Mutations in a minibinder directed at an Anaerotignum ERCC4 domain-containing protein

Target, an ERCC4 domain-containing protein from Anaerotignum: MIYVDTREKKNEHIIRYFEKNGICYERKKLDVCDYTSGTGVWIERKQNLLELAGNITKENGRRIKAEFERVPPESTVYVLIEEKISCLEDVQNWSSKHSKLFGATLYRYMVSYQKRHNLKYIFCHKNSTGRIIAELLGERMR

Starting minibinder, 74 residues: QLSDDEAFERYKKVFLEAFSTRELKRVLGLPGTEPKTEADYLMEFVNSEDLSEEARKIQVENAEIQREVEEDEQ

Co-folded model of the target and the binder:
């Protein structure tokens, strides 16, 4: 059973994948993250790097840190980003006209979070998000 | 005065060189010097260069975020 946070938006492609592949899901208000199955794995979805950049402003940084601290002990967090980037190092070259954040700053933030937490950033195409969520949560057939 | 594009490219180069230098010193175990952090080098750059006010504000904000990352790593 995959629990989908009730506040998660613009995820029709993910829900469609679950339904098409017989993956059981239920909408539930989660204290942290967007997807879980109760196995100690938690998934936070970002629609792109711009969304993540908006979360790490000085004002938002305390809130995001507090949110990650609410993840149960010994949990694994995956931050799944629907962005056409092949690896974390390529974030260094990211930019957007809608953000004051430099790619180098964003990259160092992400590297630091992976080192300090049991957390991994994963990049994927939107068409693969539902499959990857199911795989990470152990809800797909092998 | 650096143009905003030149200021950004120089900022980015300072960041990369500071990280590479600090990482090399860590690996080699070089004694006798307390290495500056990336945020230290970035703040030196933004305070010493003739930048537009807009470029300075953006670069200072980014350098302050980098310092918070470094403090959280302590």
């Amino acid at each position: 059973m995959i629990y989908v946070d009730t506040r998660e938006k613009k995820n029709e492609h993910i829900i469609r994948y679950f339904e098409k592949n017989g993956i059981c899901y239920e909408r539930k208000k989660l204290d942290v993250c967007d997807y879980t199955s109760g196995t100690g794995v938690w998934i936070e979805r970002k629609q792109n790097l711009l969304e993540l950049a908006g979360n790490i402003t000085k004002e938002n940084g305390r809130r995001i840190k507090a949110e990650f601290e609410r993840v149960p002990p010994e949990s694994t967090v995956y931050v799944l980003i629907e962005e056409k980037i092949s690896c974390l190092e390529d974030v260094q070259n990211w930019s957007s006209k809608h953000s004051k954040l430099f790619g180098a700053t964003l990259y160092r933030y992400m590297v630091s979070y992976q080192k300090r937490h049991n957390l991994k950033y994963i990049f994927c195409h939107k068409n693969s998000t539902g499959r990857i969520i199911a795989e990470l949560l152990g809800e797909r057939m092998r | 005065q650096l143009s905003d594009d030149e200021a950004f490219e120089r900022y980015k180069k300072v960041f990369l060189e500071a990280f590479s230098t600090r990482e090399l010193k860590r690996v080699l175990g070089l004694p006798g010097t307390e290495p500056k952090t990336e945020a230290d080098y970035l703040m030196e750059f933004v305070n010493s260069e003739d930048l537009s006010e807009e470029a300075r504000k953006i670069q200072v904000e980014n350098a302050e975020i980098q310092r918070e990352v470094e403090e959280d790593e302590q």

The site comprised a target loop bearing K100, L101 and F102, with helical surface that included A104, T105, R108, Y109 and S112. Binder helix 1 laid aromatic side chains against target F102, A104 and R108, helix 2 paired E38 with target R108, and helix 3 ran from the loop to target K65 and R116. All structures and binding effects were computed, not measured. Each variant was made from and compared with the incumbent, the best design up to that point.

F15M replaced a helix 1 phenylalanine that rested against target A104 and R108. The mutation was predicted to leave the binder far less able to bind. No reliable bound arrangement emerged. Methionine is hydrophobic but more flexible than phenylalanine, and the starting interface may have had too little support elsewhere to absorb the change.

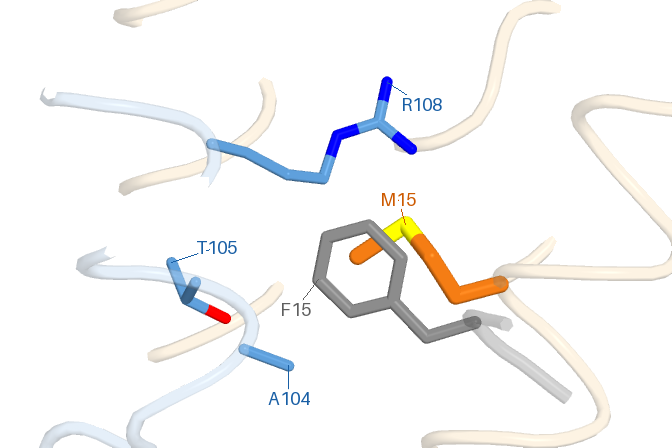
F15M beside target A104, T105 and R108, with the old side chain gray, the new one orange and target residues blue. In every panel, a dashed line is a polar contact in that particular model; the text counts only contacts that most of the models share.

F19D/I58Y/E68T altered binder F19, which lay against target R108, I58, which contacted target K100 and F102, and E68, which grazed target K58. The combination was predicted to be highly detrimental to binding, and the binder could not be placed with confidence. Losing an aromatic contact or crowding the target loop with tyrosine could have been responsible, but the mutations were not separated.

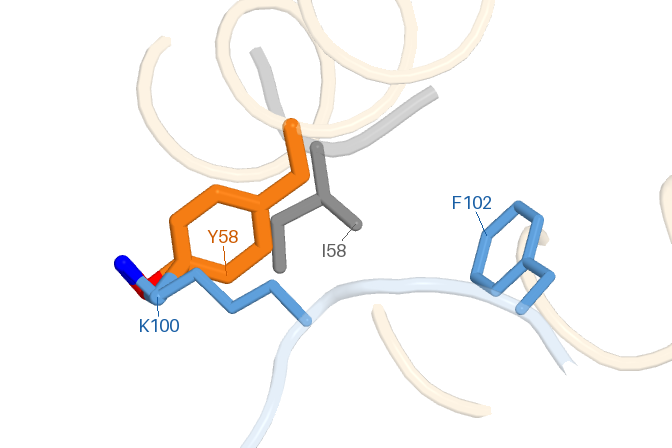
I58Y with target K100 and F102.

In Y11F/Q59I/E61K, the original Y11 and Q59 both touched target F102, while E61 only brushed target K100. According to the prediction, this variant bound better than the incumbent, and all three mutations were carried forward. Binder F11 kept its contact with target F102, whereas I59 scarcely reached it. Binder K61 lay along target T57 and hydrogen-bonded to its backbone and to target N60. Nearby, binder N62 gained packing against target T105, and binder I65 against target I56 and T57. The lysine's hydrogen bonds offered a plausible explanation, although no single mutation could be credited.

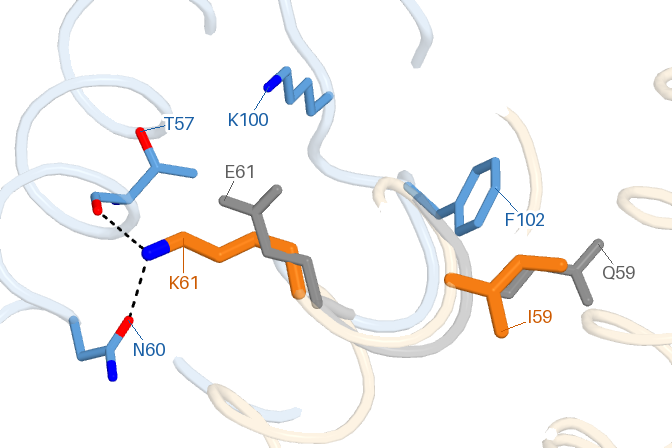
E61K and Q59I with target T57, N60, K100 and F102.

F15V/I65S changed binder F15, then in contact with target A104, T105 and R108, and binder I65, seated on target I56, T57 and T105. Our model estimated that the pair greatly diminished binding, and it gave no dependable complex. Shortening hydrophobic side chains on helices 1 and 3 together probably removed too much packing.

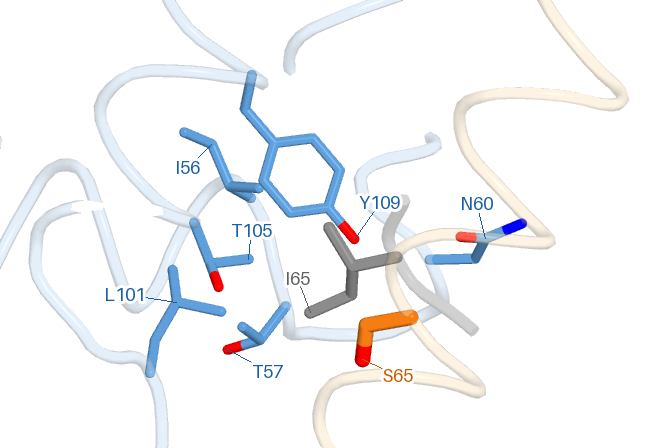
I65S with target I56, T57, N60, L101, T105 and Y109.

I65P substituted only the helix 3 isoleucine that met target I56, T57 and T105. Given this mutation, the model expected sharply diminished binding. The binder's position on the target was left unresolved. Proline lacks the backbone amide hydrogen that a helix uses for hydrogen bonding, so it may have distorted helix 3 as well as giving up the isoleucine's contacts.

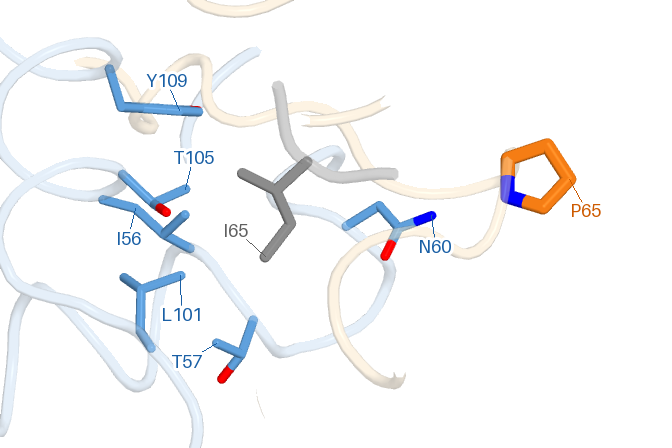
I65P, superposed on the earlier design's pose, with target I56, T57, L101 and T105.

A63V enlarged a helix 3 alanine that had no persistent contact with the target. The variant was computed to be better able to bind and became the incumbent. Valine made no lasting contact either, so the interface did not explain the gain. An effect on the binder's internal packing was one possibility.

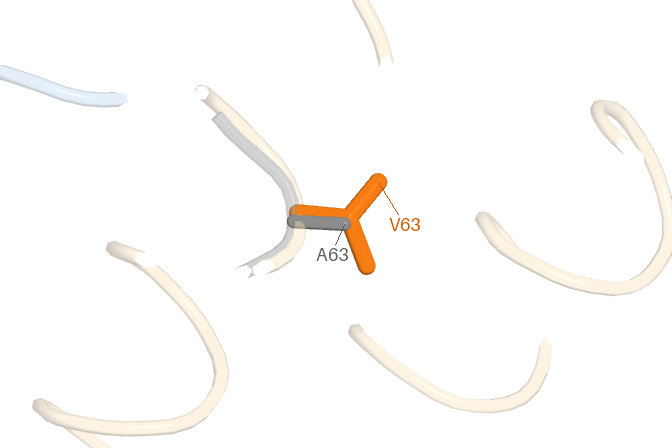
A63V, with no target residue near enough to be drawn.

E73F replaced a glutamate near the binder's C terminus that hydrogen-bonded to target S112 and lay against S112 and R116. Applied to this binder, it was predicted to be strongly detrimental to binding. The phenylalanine touched target K115 instead, while binder I65 gained contact with target Y109 and binder D72 formed a salt bridge with target R116. These additions apparently could not replace a hydrogen-bonding, acidic side chain on a basic stretch of the target.

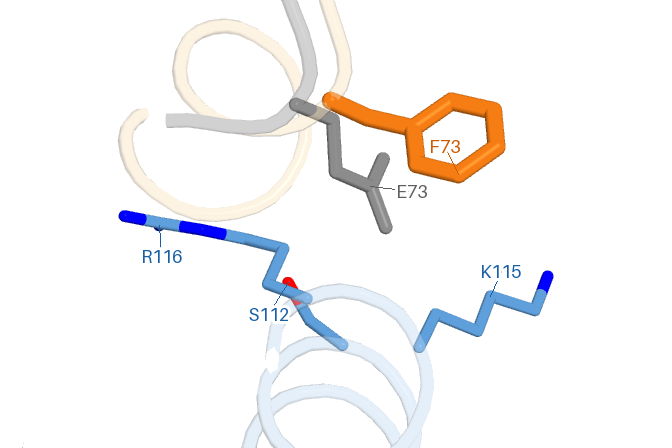
E73F with target S112, K115 and R116.

K12W/D72Y put aromatic rings in place of binder K12, which leaned on target F102, and D72, which formed a salt bridge with target K65. According to the prediction, the variant bound far worse than the incumbent. No convincing binding mode was found. The lost charge pair, the bulk of tryptophan or both may have been the cause.

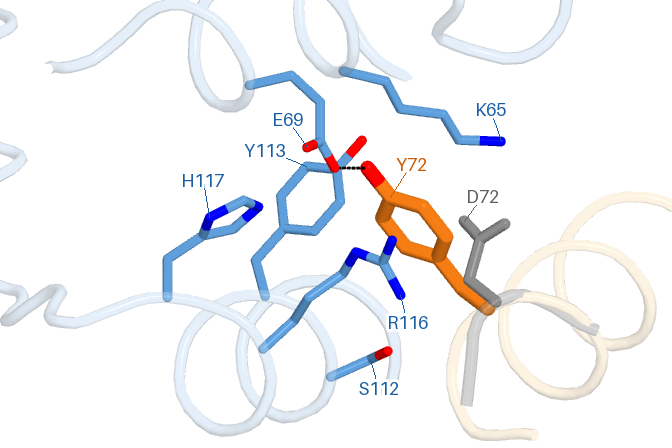
D72Y with target K65, E69, S112, Y113, R116 and H117.

F15K/E73P changed the phenylalanine lying on target A104, T105 and R108 and the glutamate engaging target S112 and R116. Our model estimated a large drop in binding. Binder K15 still touched target A104 but brought a positive charge close to target R108, and P73 only skimmed target R116. Binder K12 lost target F102, although binder E68 and D72 gained salt bridges with target R62 and R116, respectively. Charge repulsion and the missing hydrogen bond to target S112 were both plausible contributors.

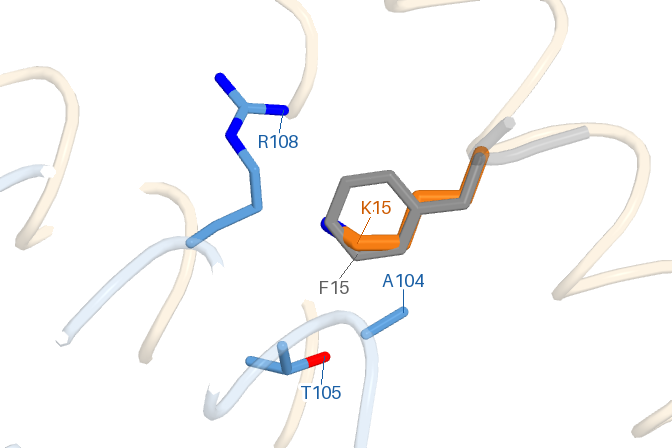
F15K with target A104, T105 and R108.

N62Y replaced a helix 3 asparagine that hydrogen-bonded to the backbone of target K100 and F102 and to T105, while nestling against L101, F102 and T105. With this mutation, the model expected much weaker binding. Tyrosine touched target T57, K100 and L101 and kept only the hydrogen bond to the K100 backbone. Helix 1 contacts also shifted, with binder F8 moving from target F102 to K100, F15 from target T105 to F102, and F19 from target R108 to A104. The small amide probably fitted the target loop in a way that a large ring could not.

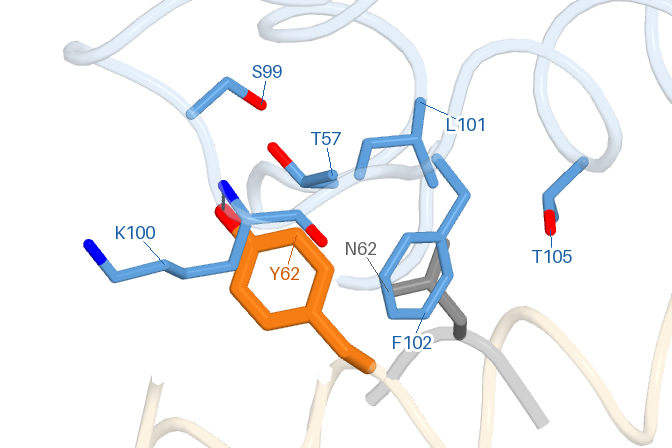
N62Y with target T57, S99, K100, L101, F102 and T105.

I65N introduced an amide where the binder's isoleucine, in this incumbent, contacted target I56, L101 and T105. The variant was predicted to be far less able to bind, and its placement on the target was uncertain. Asparagine is close to isoleucine in size but polar, which suggested that this patch called for a hydrophobic side chain, in keeping with the serine-containing variant.

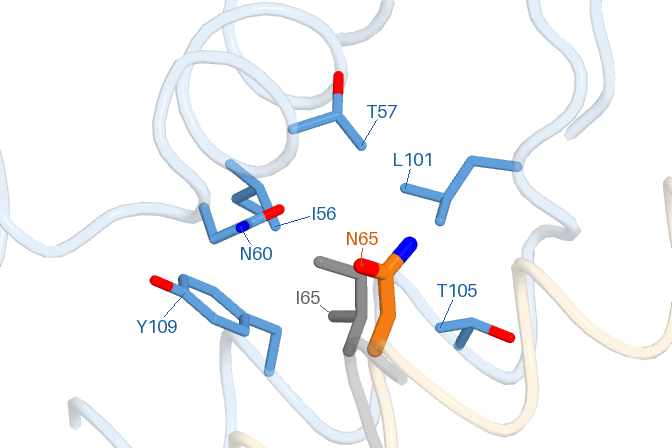
I65N with target I56, T57, N60, L101, T105 and Y109.

N62F exchanged the asparagine that hydrogen-bonded to target K100, F102 and T105 for a nonpolar ring. It was predicted to be severely detrimental to binding. Phenylalanine lay against target T57, K100 and L101 without any hydrogen bond, and the helix 1 contacts rearranged as they had with tyrosine. Both results pointed to a need for a compact hydrogen-bonding group here, although they did not distinguish lost bonds from added bulk.

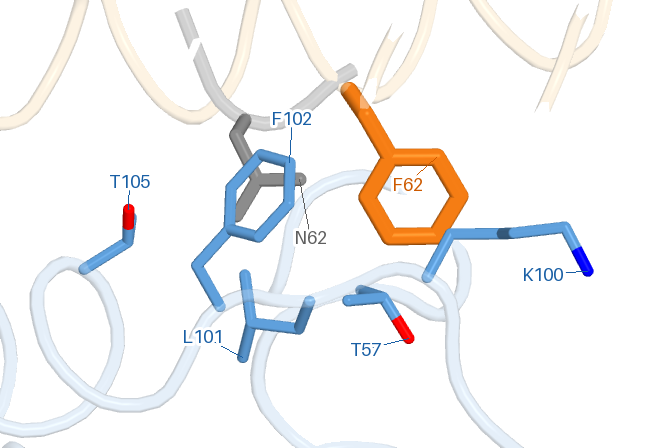
N62F with target T57, K100, L101, F102 and T105.

F11Q replaced a helix 1 ring that rested on target F102. According to the prediction, the variant bound worse than the incumbent. Glutamine made only marginal contact with that residue. Binder F15 shifted from target T105 to F102 and binder F19 lost target R108, while binder D5 gained a salt bridge with target K97 and F8 reached target S95. Since tyrosine and phenylalanine had both packed against target F102, an aromatic ring seemed to suit position 11.

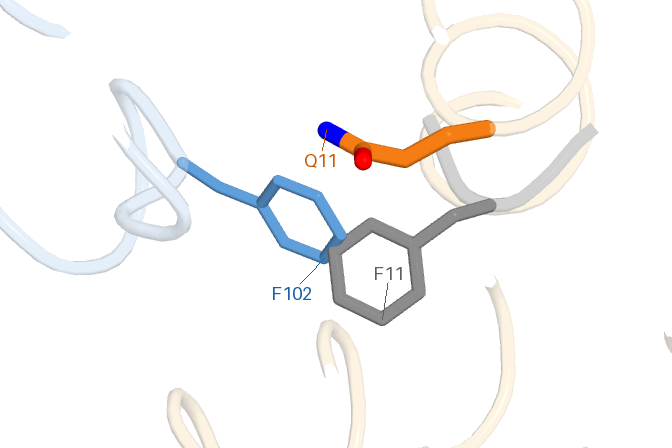
F11Q with target F102, the old binder superposed on the new pose.

F15L/F19V substituted aliphatic side chains for binder F15, on target A104, T105 and R108, and F19, on target R108. Our model estimated that binding was essentially unchanged, and the incumbent was retained. Binder L15 touched only target A104, V19 kept the contact with target R108, and D72 gained a salt bridge with target R116. Neither position appeared to require a ring in this background, where smaller hydrophobic residues sufficed.

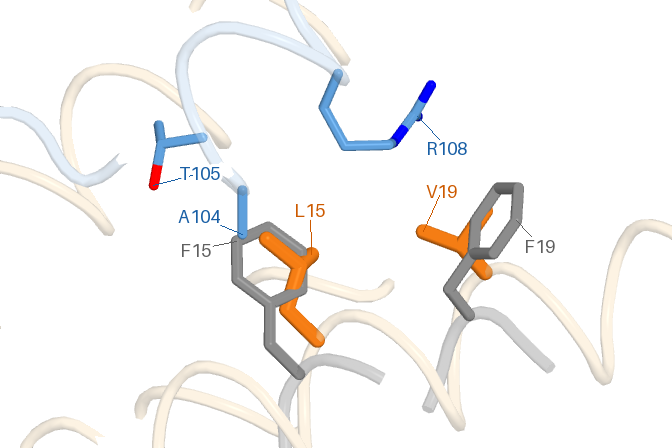
F15L and F19V with target A104, T105 and R108.

K12P/F15M altered the binder lysine adjoining target F102 and the phenylalanine adjoining target A104, T105 and R108. Given this pair, the model expected improved binding, and both mutations were kept. Binder P12 maintained contact with target F102, and M15 sat on target A104 and T105. Binder D72 gained packing against target K65, although binder R22 and K57 came near the like charges of target R108 and K100, respectively. F15M alone had been strongly disfavored in the starting design, so its effect probably depended on the proline or on the mutations adopted in between. The contacts did not clearly account for the gain.

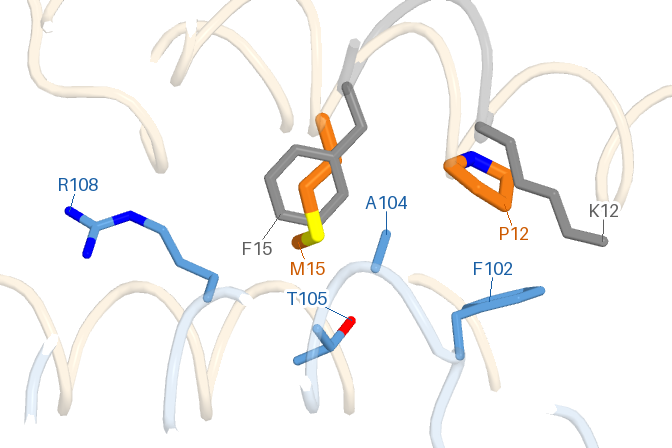
F15M and K12P with target F102, A104, T105 and R108.

D5E lengthened an acidic side chain early in helix 1 that had no stable target contact. The variant was predicted to be about as able to bind as the incumbent and was not adopted. Glutamate likewise found no steady partner, although binder E68 picked up a contact with target N60. A conservative change outside the interface presumably had little to disturb.

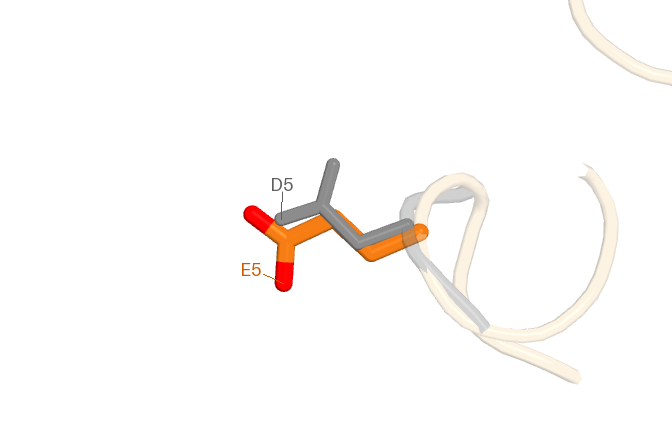
D5E, with no target residue within drawing range.

D5E/E49P/V60E combined that mutation with changes in a binder loop and in helix 3, all at positions without sustained target contact. The set was predicted to be detrimental to binding. None of the new residues engaged the target. Elsewhere, binder L16, K61 and I65 gained contacts with target Y107, K100 and L101, respectively, and binder K57 no longer sat near target K100, none of which explained the loss. Because D5E alone had been neutral, an indirect effect of E49P or V60E seemed more likely.

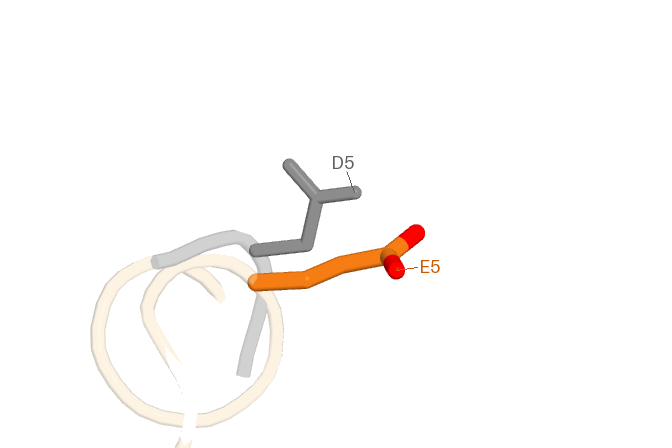
D5E in the triple variant, with no target residue close enough to show.

E49P alone changed the loop glutamate, which had no regular partner on the target. According to the prediction, this variant bound far worse than the incumbent. Proline also stayed out of the interface, but binder M15 lost target T105, and binder F19 and R22 drew away from target R108. Binder L42 and I65 gained contacts with target F102 and L101, and Q66 hydrogen-bonded to target T105. A stiffer loop may have altered how the helices were presented, an effect perhaps softened by the accompanying mutations in the triple variant.

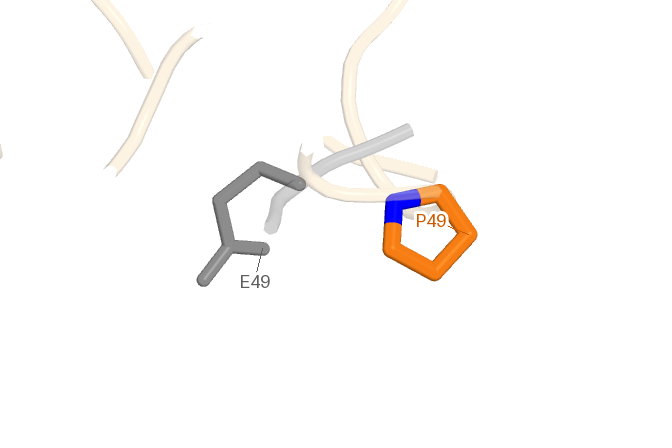
E49P, with the old binder superposed on the new pose and no target residue near enough to be drawn.

P12E/F19R/Q66H replaced binder P12, on target F102, F19, on target R108 and V111, and Q66, which just reached target R108. Our model estimated no appreciable change in binding, and the incumbent stood. Binder E12 still touched target F102, R19 hydrogen-bonded to target Q92, and H66 lay against target T105 and R108 with a hydrogen bond to T105. Binder R22 and V69 gained packing on target R108, and M15 moved from target T105 to F102. Binder E23 lost its salt bridge with target K115, and I59 its contact with target F102. The gains and losses may have roughly cancelled.

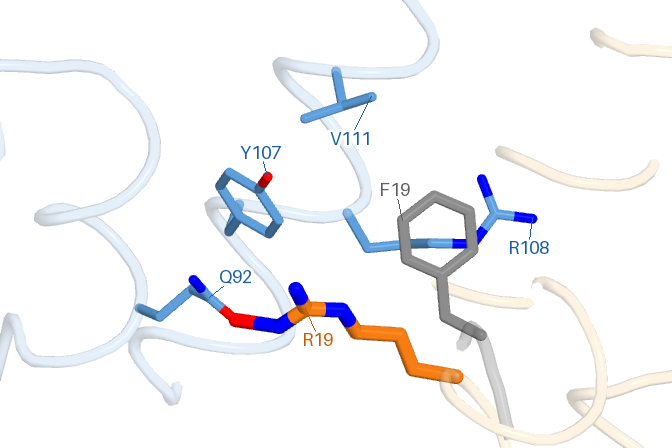
F19R with target Q92, Y107, R108 and V111.

The best design overall carried Y11F/K12P/F15M/Q59I/E61K/A63V. It was predicted to bind far better than the starting design, and its interface was modelled with confidence.

Final sequence: QLSDDEAFERFPKVMLEAFSTRELKRVLGLPGTEPKTEADYLMEFVNSEDLSEEARKIIVKNVEIQREVEEDEQ

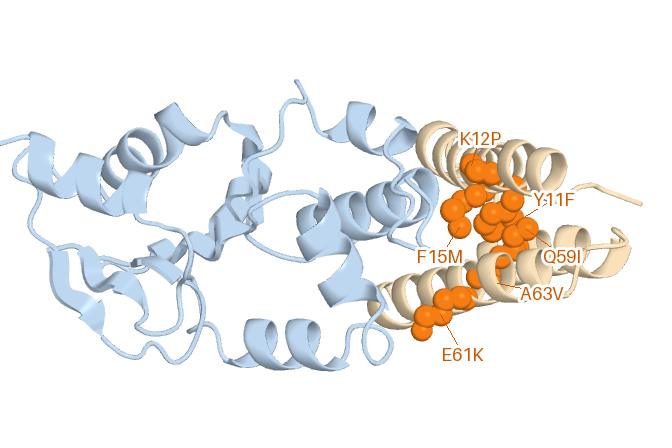
The whole final complex, with the target pale blue, the binder pale orange and side chains that differ from the start as orange spheres.

Taken together, the predictions favored a binder that surrounded target F102 with hydrophobic side chains, here F8, F11, P12, I58 and I59, and offered the target loop backbone and T105 a compact hydrogen-bonding residue, N62. Along helix 3 they also favored hydrophobic I65 against target I56, T57 and T105, and acidic E73 among target R108, S112 and R116. Binder K61, hydrogen-bonded to target T57 and N60, and binder D72, paired with target K65, belonged to this interface but were never varied alone. The salt bridges from binder E23 and E38 to target K115 and R108 were not probed by mutating either residue. In later backgrounds, binder position 15 accepted phenylalanine, leucine or methionine against target A104, while positions 12 and 19 each admitted quite different side chains in some combinations.

The predictions disfavored aromatic rings at binder positions 62 and 73, a polar residue or proline at 65, and glutamine at 11, and they gave reason for caution about lysine at 15, next to target R108. Away from the interface, they favored valine over alanine at binder position 63 and keeping proline out of the loop at position 49.